# Designing a minibinder against an iron-containing redox enzyme family protein

The target is an iron-containing redox enzyme family protein from a Planctomycetota bacterium.

Target sequence: MGVTASQIYNRSELTNADTILNQHFLKTLEDEARRHEVFDHPFLIRLSKGVFSEKGVRFAFIQFSKHVRIFTSCLSHLIGMAPDIRDRVVLFDNLNEELGGGQLSHSHYMLYLRMMGSMGISNEEIERTPMLTSMELLNDGLRQAVQRSFTSGLSWLGIGGELTIPNNFPYLAQGLRRTFAQLDMGFFEHHGEVDQGHSDDSNLLLAMQIKEHADRTLIRSEVLKSLFLRAAVWKEIDENAARM

Starting binder sequence: GAADLTDEEVELLDAMVTVNASPDGAPPGSRIGRLRKKAFEDLQKNPALIQKFLDYLDDSPENASLKRLLRAMRDDPEFRNGAADLVIAFYAD

Backbone model:
């Protein structure tokens, strides 16, 4: 699918001295990030083992919908912040896939809503359910990051976000299958192998953005903020779902 | 002081810094692509070459990035292997 960063950037650019140093920094940061609790969060593990009631699982997925709902808007803004046409092309490929390639019914958010409908959860119920405080903070943080700069926004969406999906989504899917007999699982069928490619592209785009040492410090800080808030979301969901 | 590099060593060093303006950016099978791959393979296997390159390069601002990379490769074997593996992968067929 589409154009990757390694295909669109000149190999000489990707292998010059500064870019090699930057790629190594990002790989090290990625390894550090993978050790964060968010990758195998206790909530996700408990969900996958069937610990929560049906009502608790419904609540959890209503809350998660609040983040899924804003993703393409944030990615669109990030593309508008991109300093180079090549960055826009790579990220547009991601956005186009998220939007169903121009077919609304195949957009990831519409697939998510169809899954919710198969759980007996209406769009009205989603809208009526208040967002948890941690989810509000995560969503506001992401919106601010993509407005702050291309580098900040990409840090939140890449290593600080999309990197977690291959780990998190199997837990989510398993929890649903244990709780409900028949579901429309189209949302999860799209997310497997595609998301690893998007994270790899994000790393290469970030490597091209690092011009001085302060940029590395900024990127690490932004990644850690995003992971912290995502972990806080899972924790608050766990606490609320467990009471249901 | 200045270190003497062989003609082959100068060619490898030049390949590490050469900017190829072609749309493909020195593809794996090209002369520059093969030389850049070989340079990183040789630096990975022969740390003495790293110091030789460092001694040859003056301290001008245009060499600063390359000298930072070479010092990191000299001083940290894990980084050296990782950096070389990254470049080699970009030029693998």
């Amino acid at each position: 699918m589409g154009v990757t960063a390694s295909q669109i950037y000149n190999r000489s650019e990707l292998t010059n001295a500064d870019t090699i140093l930057n790629q190594h920094f990002l790989k090290t940061l990625e390894d550090e990030a993978r050790r964060h609790e968010v990758f195998d969060h206790p909530f996700l593990i408990r969900l996958s083992k069937g610990v929560f009631s049906e009502k608790g699982v419904r609540f959890a997925f209503i809350q998660f919908s609040k983040h899924v709902r804003i993703f393409t808007s944030c990615l669109s803004h990030l593309i508008g912040m991109a300093p180079d046409i090549r960055d826009r092309v790579v990220l547009f490929d991601n956005l186009n896939e998220e939007l169903g390639g121009g077919q609304l019914s195949h957009s990831h958010y519409m697939l998510y809503l169809r899954m919710m409908g198969s759980m007996g959860i209406s769009n009205e119920e989603i809208e009526r359910t208040p967002m948890l405080t941690s989810m509000e903070l995560l969503n506001d943080g992401l919106r601010q990051a993509v407005q702050r700069s291309f580098t900040s926004g990409l840090s939140w969406l890449g290593i600080g976000g999309e990197l977690t999906i291959p780990n998190n989504f199997p837990y989510l899917a398993q929890g649903l299958r244990r709780t409900f007999a028949q579901l429309d699982m189209g949302f999860f069928e799209h997310h497997g192998e595609v998301d690893q490619g998007h994270s790899d592209d994000s790393n290469l785009l970030l490597a091209m953005q690092i011009k001085e040492h302060a940029d590395r410090t900024l990127i690490r800080s932004e990644v850690l903020k995003s992971l912290f808030l995502r972990a806080a979301v899972w924790k608050e969901i766990d606490e609320n779902a467990a009471r249901m | 002081g200045a270190a003497d590099l062989t003609d082959e060593e100068v060619e490898l060093l030049d390949a590490m810094v050469t900017v190829n303006a072609s749309p493909d950016g020195a593809p794996p099978g090209s002369r520059i692509g093969r030389l850049r791959k070989k340079a990183f393979e040789d630096l990975q296997k022969n740390p003495a070459l790293i110091q030789k390159f460092l001694d040859y390069l003056d301290d001008s601002p245009e060499n600063a990035s390359l000298k930072r990379l070479l010092r990191a490769m000299r001083d940290d074997p894990e980084f050296r292997n990782g950096a070389a593996d990254l470049v080699i992968a970009f030029y693998a067929d």

Every structure and outcome here is a computed prediction, not a laboratory measurement.

## Trial 1: Leu86 to His

Leu86, in the binder's fifth helix, rests against the target's Gln23. With histidine here, predicted affinity is compromised. His86 hydrogen-bonds to Gln23 and the Leu14 backbone and meets Ile20, while the binder's Ser22, Phe40 and Ser65 lose contacts. Burying a polar ring beside Ile20 may cost more than the new bonds repay.

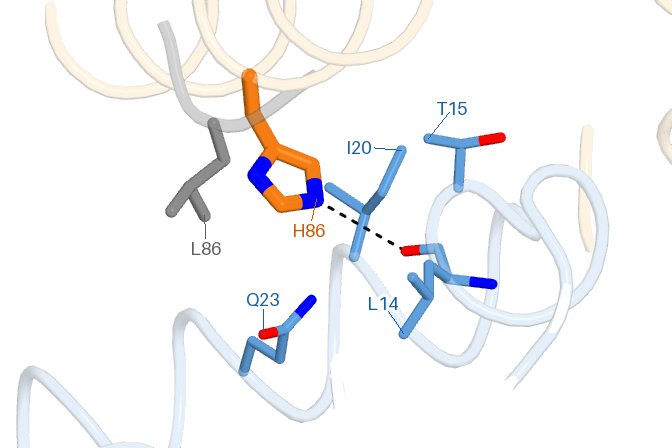
Leu86 to His near the target's Leu14, Ile20 and Gln23, with the old side chain gray, the new one orange and target residues blue. Only one of the repeated predictions is pictured each time, with dashes for its possible hydrogen bonds; the text goes by what most predictions agree on, which may be fewer bonds.

## Trial 2: Ser65 to Arg

Ser65, in the binder's fourth helix, hydrogen-bonds to the target's Asp18. The arginine variant is predicted to underperform the running best by a wide margin. It cannot be placed reliably on the target. Arginine could pair with aspartate, but the binder's Arg68 already does, and a second long cation may crowd the site.

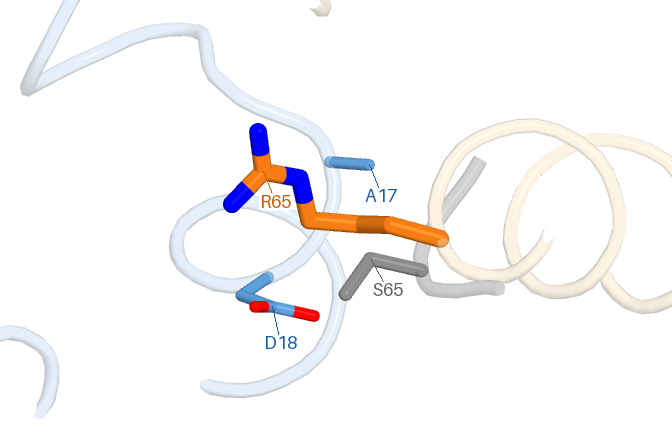
Ser65 to Arg beside the target's Ala17 and Asp18.

## Trial 3: Arg36 to Ala and Leu86 to His

Arg36, in the binder's second helix, hydrogen-bonds to the target's Thr15, and Leu86 lies against Gln23. This variant is expected to engage the target less strongly than the running best. Its binding position is uncertain. His86 is unfavorable alone, so the loss says little about Arg36.

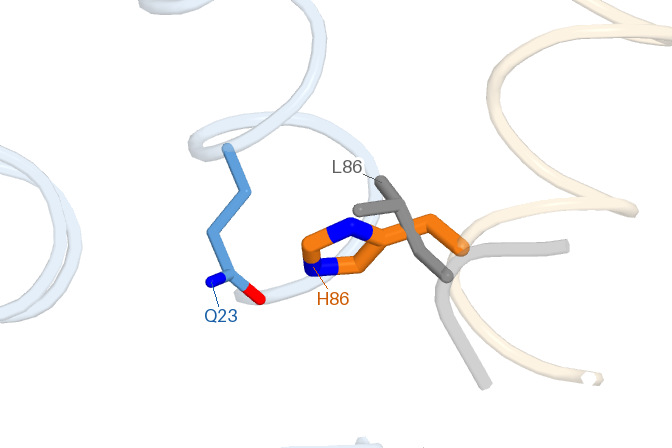
Leu86 to His beside the target's Gln23.

## Trial 4: Ala83 to Lys and Phe90 to Pro

In the binder's fifth helix, Ala83 grazes the target's Ile20, while Phe90 covers Leu14 and Thr15 and makes a backbone hydrogen bond to Arg11. Predicted affinity is severely compromised. No dependable arrangement emerges. Proline removes the aromatic ring and can disrupt the helix, and lysine brings charge near a hydrophobic residue, so either could be responsible.

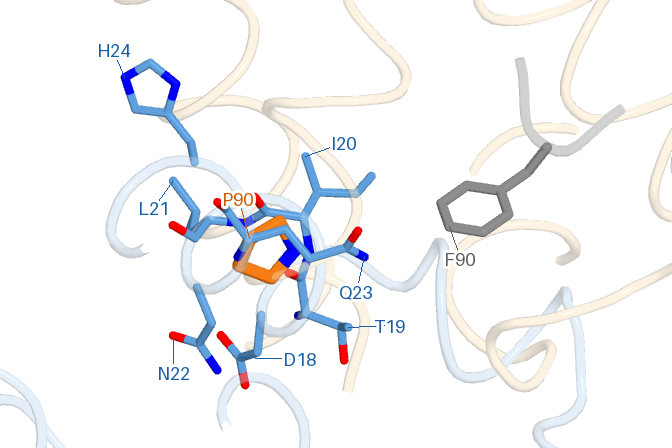
Phe90 to Pro, with the variant superimposed on the earlier design's pose and target residues Asp18 through His24 drawn.

## Trial 5: Leu66 to Val and Arg68 to Gln

In the binder's fourth helix, Leu66 brushes the target's Ala17 and Arg68 forms a salt bridge with Asp18. The pair ranks far below the running best in the prediction. The docking is unresolved. Neutral glutamine cannot keep the salt bridge, and valine suits helices less well than leucine, but their effects cannot be separated.

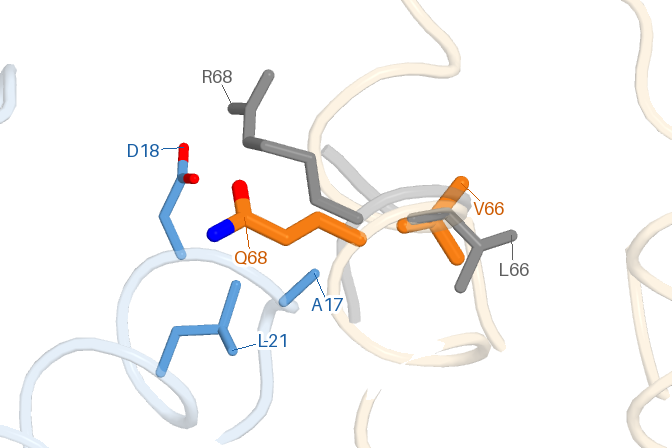
Leu66 to Val and Arg68 to Gln near the target's Ala17, Asp18 and Leu21.

## Trial 6: Pro27 to Glu

Pro27, in a binder loop, just reaches the target's Arg11. The glutamate variant is predicted to bind about as strongly as the running best. Despite its opposite charge, Glu27 forms no lasting contact with Arg11. Contacts elsewhere shift just as in trial 1, so those shifts alone probably do not explain that earlier loss.

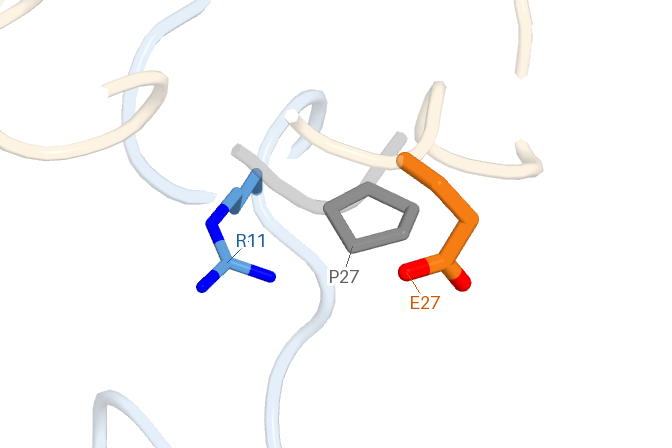
Pro27 to Glu near the target's Arg11.

## Trial 7: Gly82 to Phe

Gly82, in the binder's fifth helix, has no consistent contact with the target. With phenylalanine, predicted affinity is greatly improved, and the variant becomes the running best. The ring lies across the target's Gln23, His24 and Lys27, and the binder's Glu78 gains a hydrogen bond to His24. Phe82 probably fills vacant space, since even polar side chains offer carbon surfaces for packing. Replacing flexible glycine may also steady the helix.

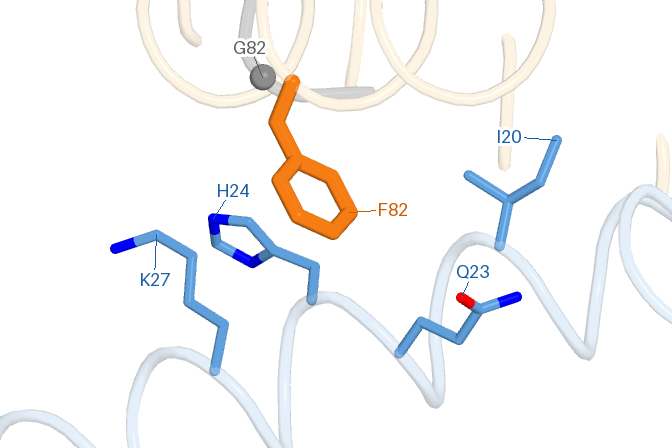
Gly82 to Phe among the target's Ile20, Gln23, His24 and Lys27.

## Trial 8: Phe82 to Ala and Tyr91 to Phe

The binder's Phe82 covers the target's Gln23, His24 and Lys27, while Tyr91, further along the helix, leans on Arg11. The pair is predicted to fall far behind the running best. Ala82 only skims His24, and the binder's Glu78 loses its hydrogen bond there. Phe91 keeps Arg11 and adds Thr15. Given trial 7, the missing ring at 82 is the likelier cause.

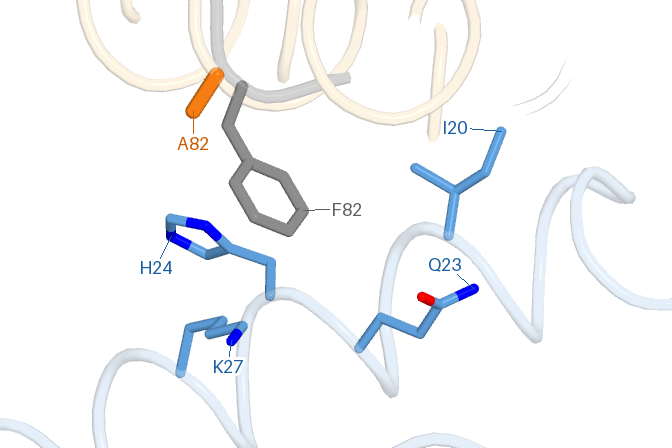
Phe82 to Ala facing the target's Gln23, His24 and Lys27.

## Trial 9: Ala3 to Gly

Ala3 sits in the binder's N-terminal loop, clear of the target. The glycine variant is expected to engage about as strongly as the running best. It adds no contact, and a methyl group outside the interface probably matters little.

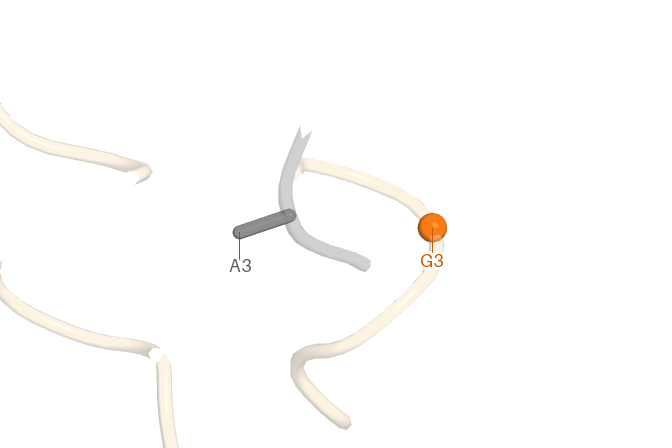
Ala3 to Gly, with the old binder superimposed on the new pose and no target residue near enough to draw.

## Trial 10: Ser65 to Gln

In the running best, the binder's Ser65 only grazes the target's Ala17 and Asp18. Glutamine lowers the predicted affinity. Yet Gln65 presses against both residues and hydrogen-bonds to Asp18 and the Ala17 backbone, so the contacts do not explain the loss. Together with the arginine result, this suggests that a short side chain fits better.

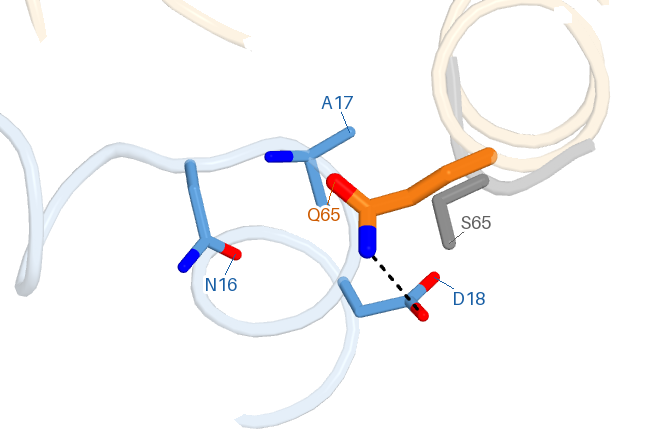
Ser65 to Gln beside the target's Asn16, Ala17 and Asp18.

## Trial 11: Gly25 to Ser

Gly25, in a binder loop, lightly contacts the target's Asn10 and Ser12. The serine variant roughly matches the running best in the prediction. Ser25 holds no contact of its own. The binder's Pro23 trades a backbone hydrogen bond with Asn10 for packing against Ser12, and Tyr91 gains a hydrogen bond to Ser12. This edge appears to tolerate rearrangement.

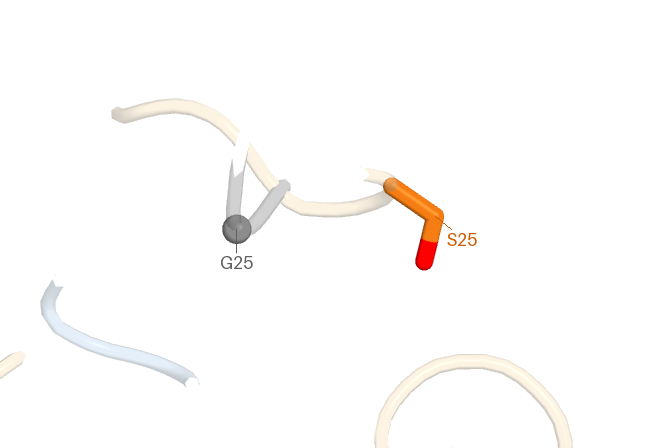
Gly25 to Ser, with the old binder superimposed on the new pose and no target residue within drawing range.

## Trial 12: Arg36 to Pro

The binder's Arg36 hydrogen-bonds to the backbone of the target's Thr15. With proline, modelled binding is about as strong as that of the running best. Pro36 loses touch with the target, and the binder's Phe90 stops packing against Arg11. The arginine's bond seems dispensable, perhaps because water competes for it.

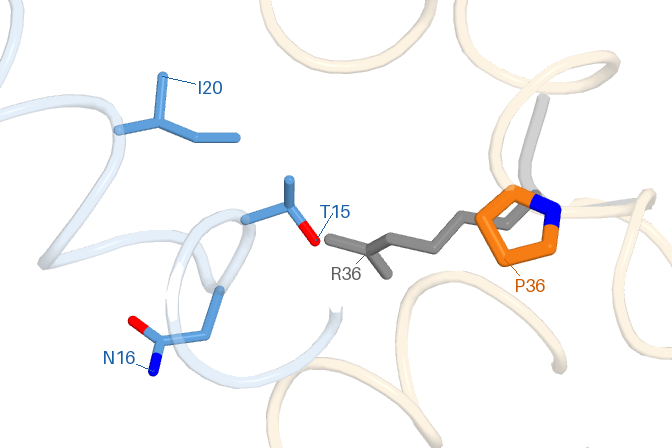
Arg36 to Pro near the target's Thr15, Asn16 and Ile20.

## Trial 13: Leu69 to Ile and Val87 to Gln

Leu69, in the binder's fourth helix, nestles against the target's Ala17 and Ile20, while Val87, in the fifth, brushes Thr15 and Ile20. Predicted affinity drops sharply. Ile69 keeps the same partners and Gln87 makes only glancing contacts, but the binder's Pro23, Arg36 and Phe90 lose hydrogen bonds. Either the changed branching or the polar amide near Ile20 could disturb the fit.

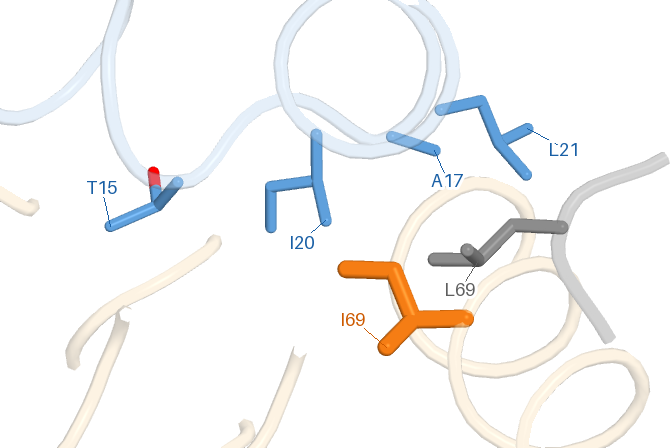
Leu69 to Ile near the target's Ala17, Ile20 and Leu21.

## Trial 14: Pro27 to Glu and Phe79 to Met

The binder's Pro27 now has no stable target contact, while Phe79, in the fifth helix, meets the target's Ile20, Leu21 and His24. The pair is predicted to outperform the running best, and both replacements are carried forward. Glu27 only brushes Arg11. Met79 keeps Leu21 and His24, and the binder's Leu69 regains Leu21. Flexible methionine may let its neighbors settle more snugly. Glu27 was neutral in trial 6, which points toward Met79, but neither is tested alone on this background.

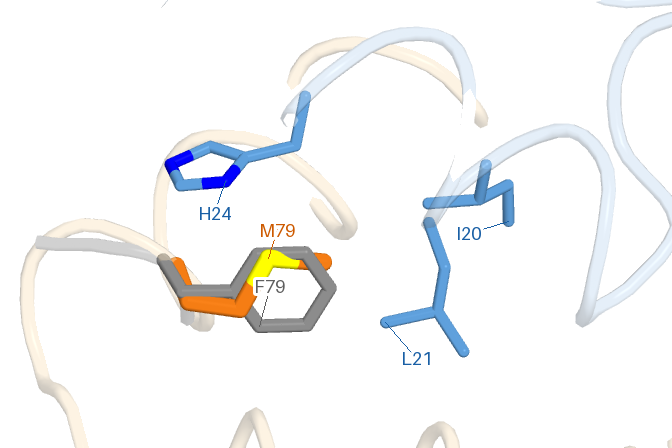
Phe79 to Met beside the target's Ile20, Leu21 and His24.

## Trial 15: Phe82 to Arg and Phe90 to Ser

The binder's Phe82 lies across the target's Gln23, His24 and Lys27, and Phe90 contacts Ser6, Arg11, Leu14 and Thr15. This variant is expected to bind far less strongly than the running best. Arg82 hydrogen-bonds to His24 and forms a salt bridge with Asp31, while Ser90 keeps only the backbone bond to Arg11. These polar links apparently cannot replace two broad rings, though each ring's share is unknown.

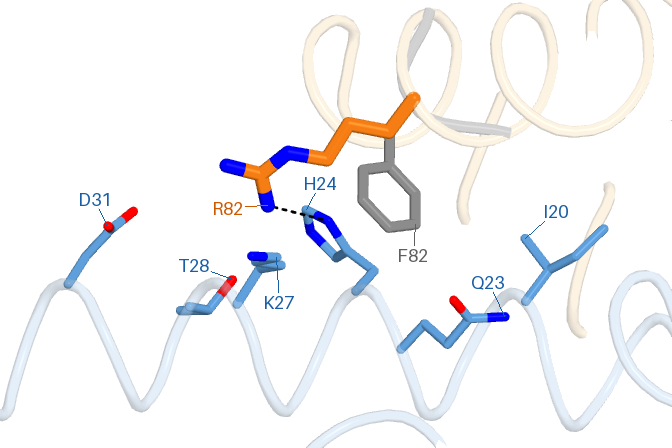
Phe82 to Arg near the target's Gln23, His24, Lys27 and Asp31.

## Trial 16: Glu78 to Leu and Leu86 to Phe

In the binder's fifth helix, Glu78 hydrogen-bonds to the target's His24 and forms a salt bridge with Lys27, while Leu86 rests on Ile20. Predicted affinity is heavily compromised. Leu78 makes no sustained contact, whereas Phe86 reaches Thr15, Ile20 and Gln23. The lost charge pair is a plausible cause, but the bulkier ring may also fit poorly.

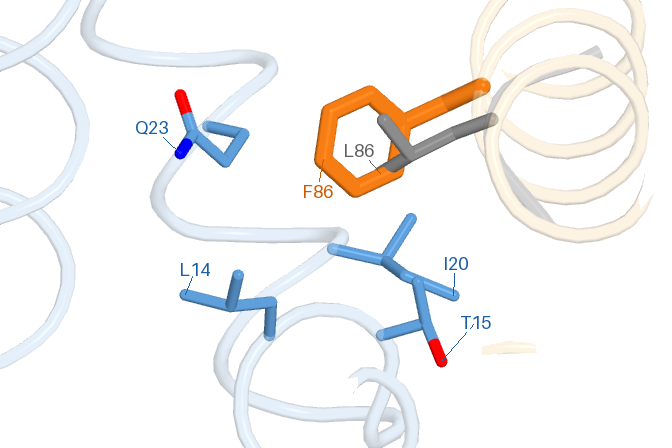
Leu86 to Phe among the target's Leu14, Thr15, Ile20 and Gln23.

## Trial 17: Leu69 to Phe

The binder's Leu69 sits against the target's Ala17, Ile20 and Leu21. The phenylalanine variant ranks far below the running best in the prediction. Phe69 meets the same residues, but the binder's Leu86 loses Ile20 while Ser65 gains a hydrogen bond to Asp18. Unlike position 82, this site is already filled, so extra bulk probably displaces neighboring packing.

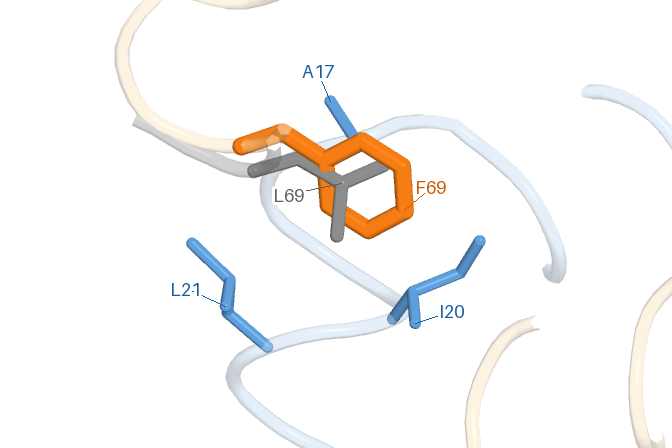
Leu69 to Phe against the target's Ala17, Ile20 and Leu21.

## The resulting design

The overall best comes from trial 14 and carries Pro27 to Glu, Phe79 to Met and Gly82 to Phe. Its interface is confidently modelled, and its predicted binding is far better than that of the starting design.

Final binder sequence: GAADLTDEEVELLDAMVTVNASPDGAEPGSRIGRLRKKAFEDLQKNPALIQKFLDYLDDSPENASLKRLLRAMRDDPEMRNFAADLVIAFYAD

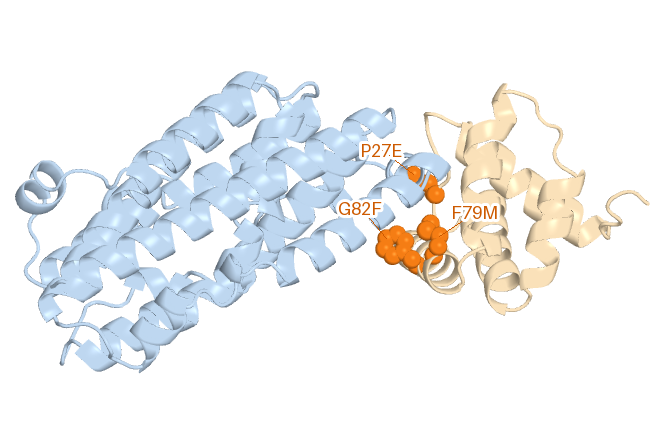
The whole final complex, with the target pale blue, the binder pale orange and the side chains that differ from the start as orange spheres.

## What this target wants from a binder

The predictions most clearly favor a large hydrophobic ring at binder position 82, covering the target's Gln23, His24 and Lys27. Around the target's Ala17, Ile20 and Leu21, they favor closely fitting nonpolar side chains: leucine at binder positions 69 and 86, and probably methionine at 79.

They also support keeping the binder's Phe90 over the target's Leu14 and Thr15, Arg68 paired with Asp18, and Glu78 paired with His24 and Lys27, although each is changed only alongside another residue. Binder positions 3, 25, 27 and 36 tolerate at least one replacement.

The predictions disfavor long side chains at binder position 65, extra bulk at 69 and histidine at 86. On this surface, filling vacant space appears to be worth more than adding hydrogen bonds.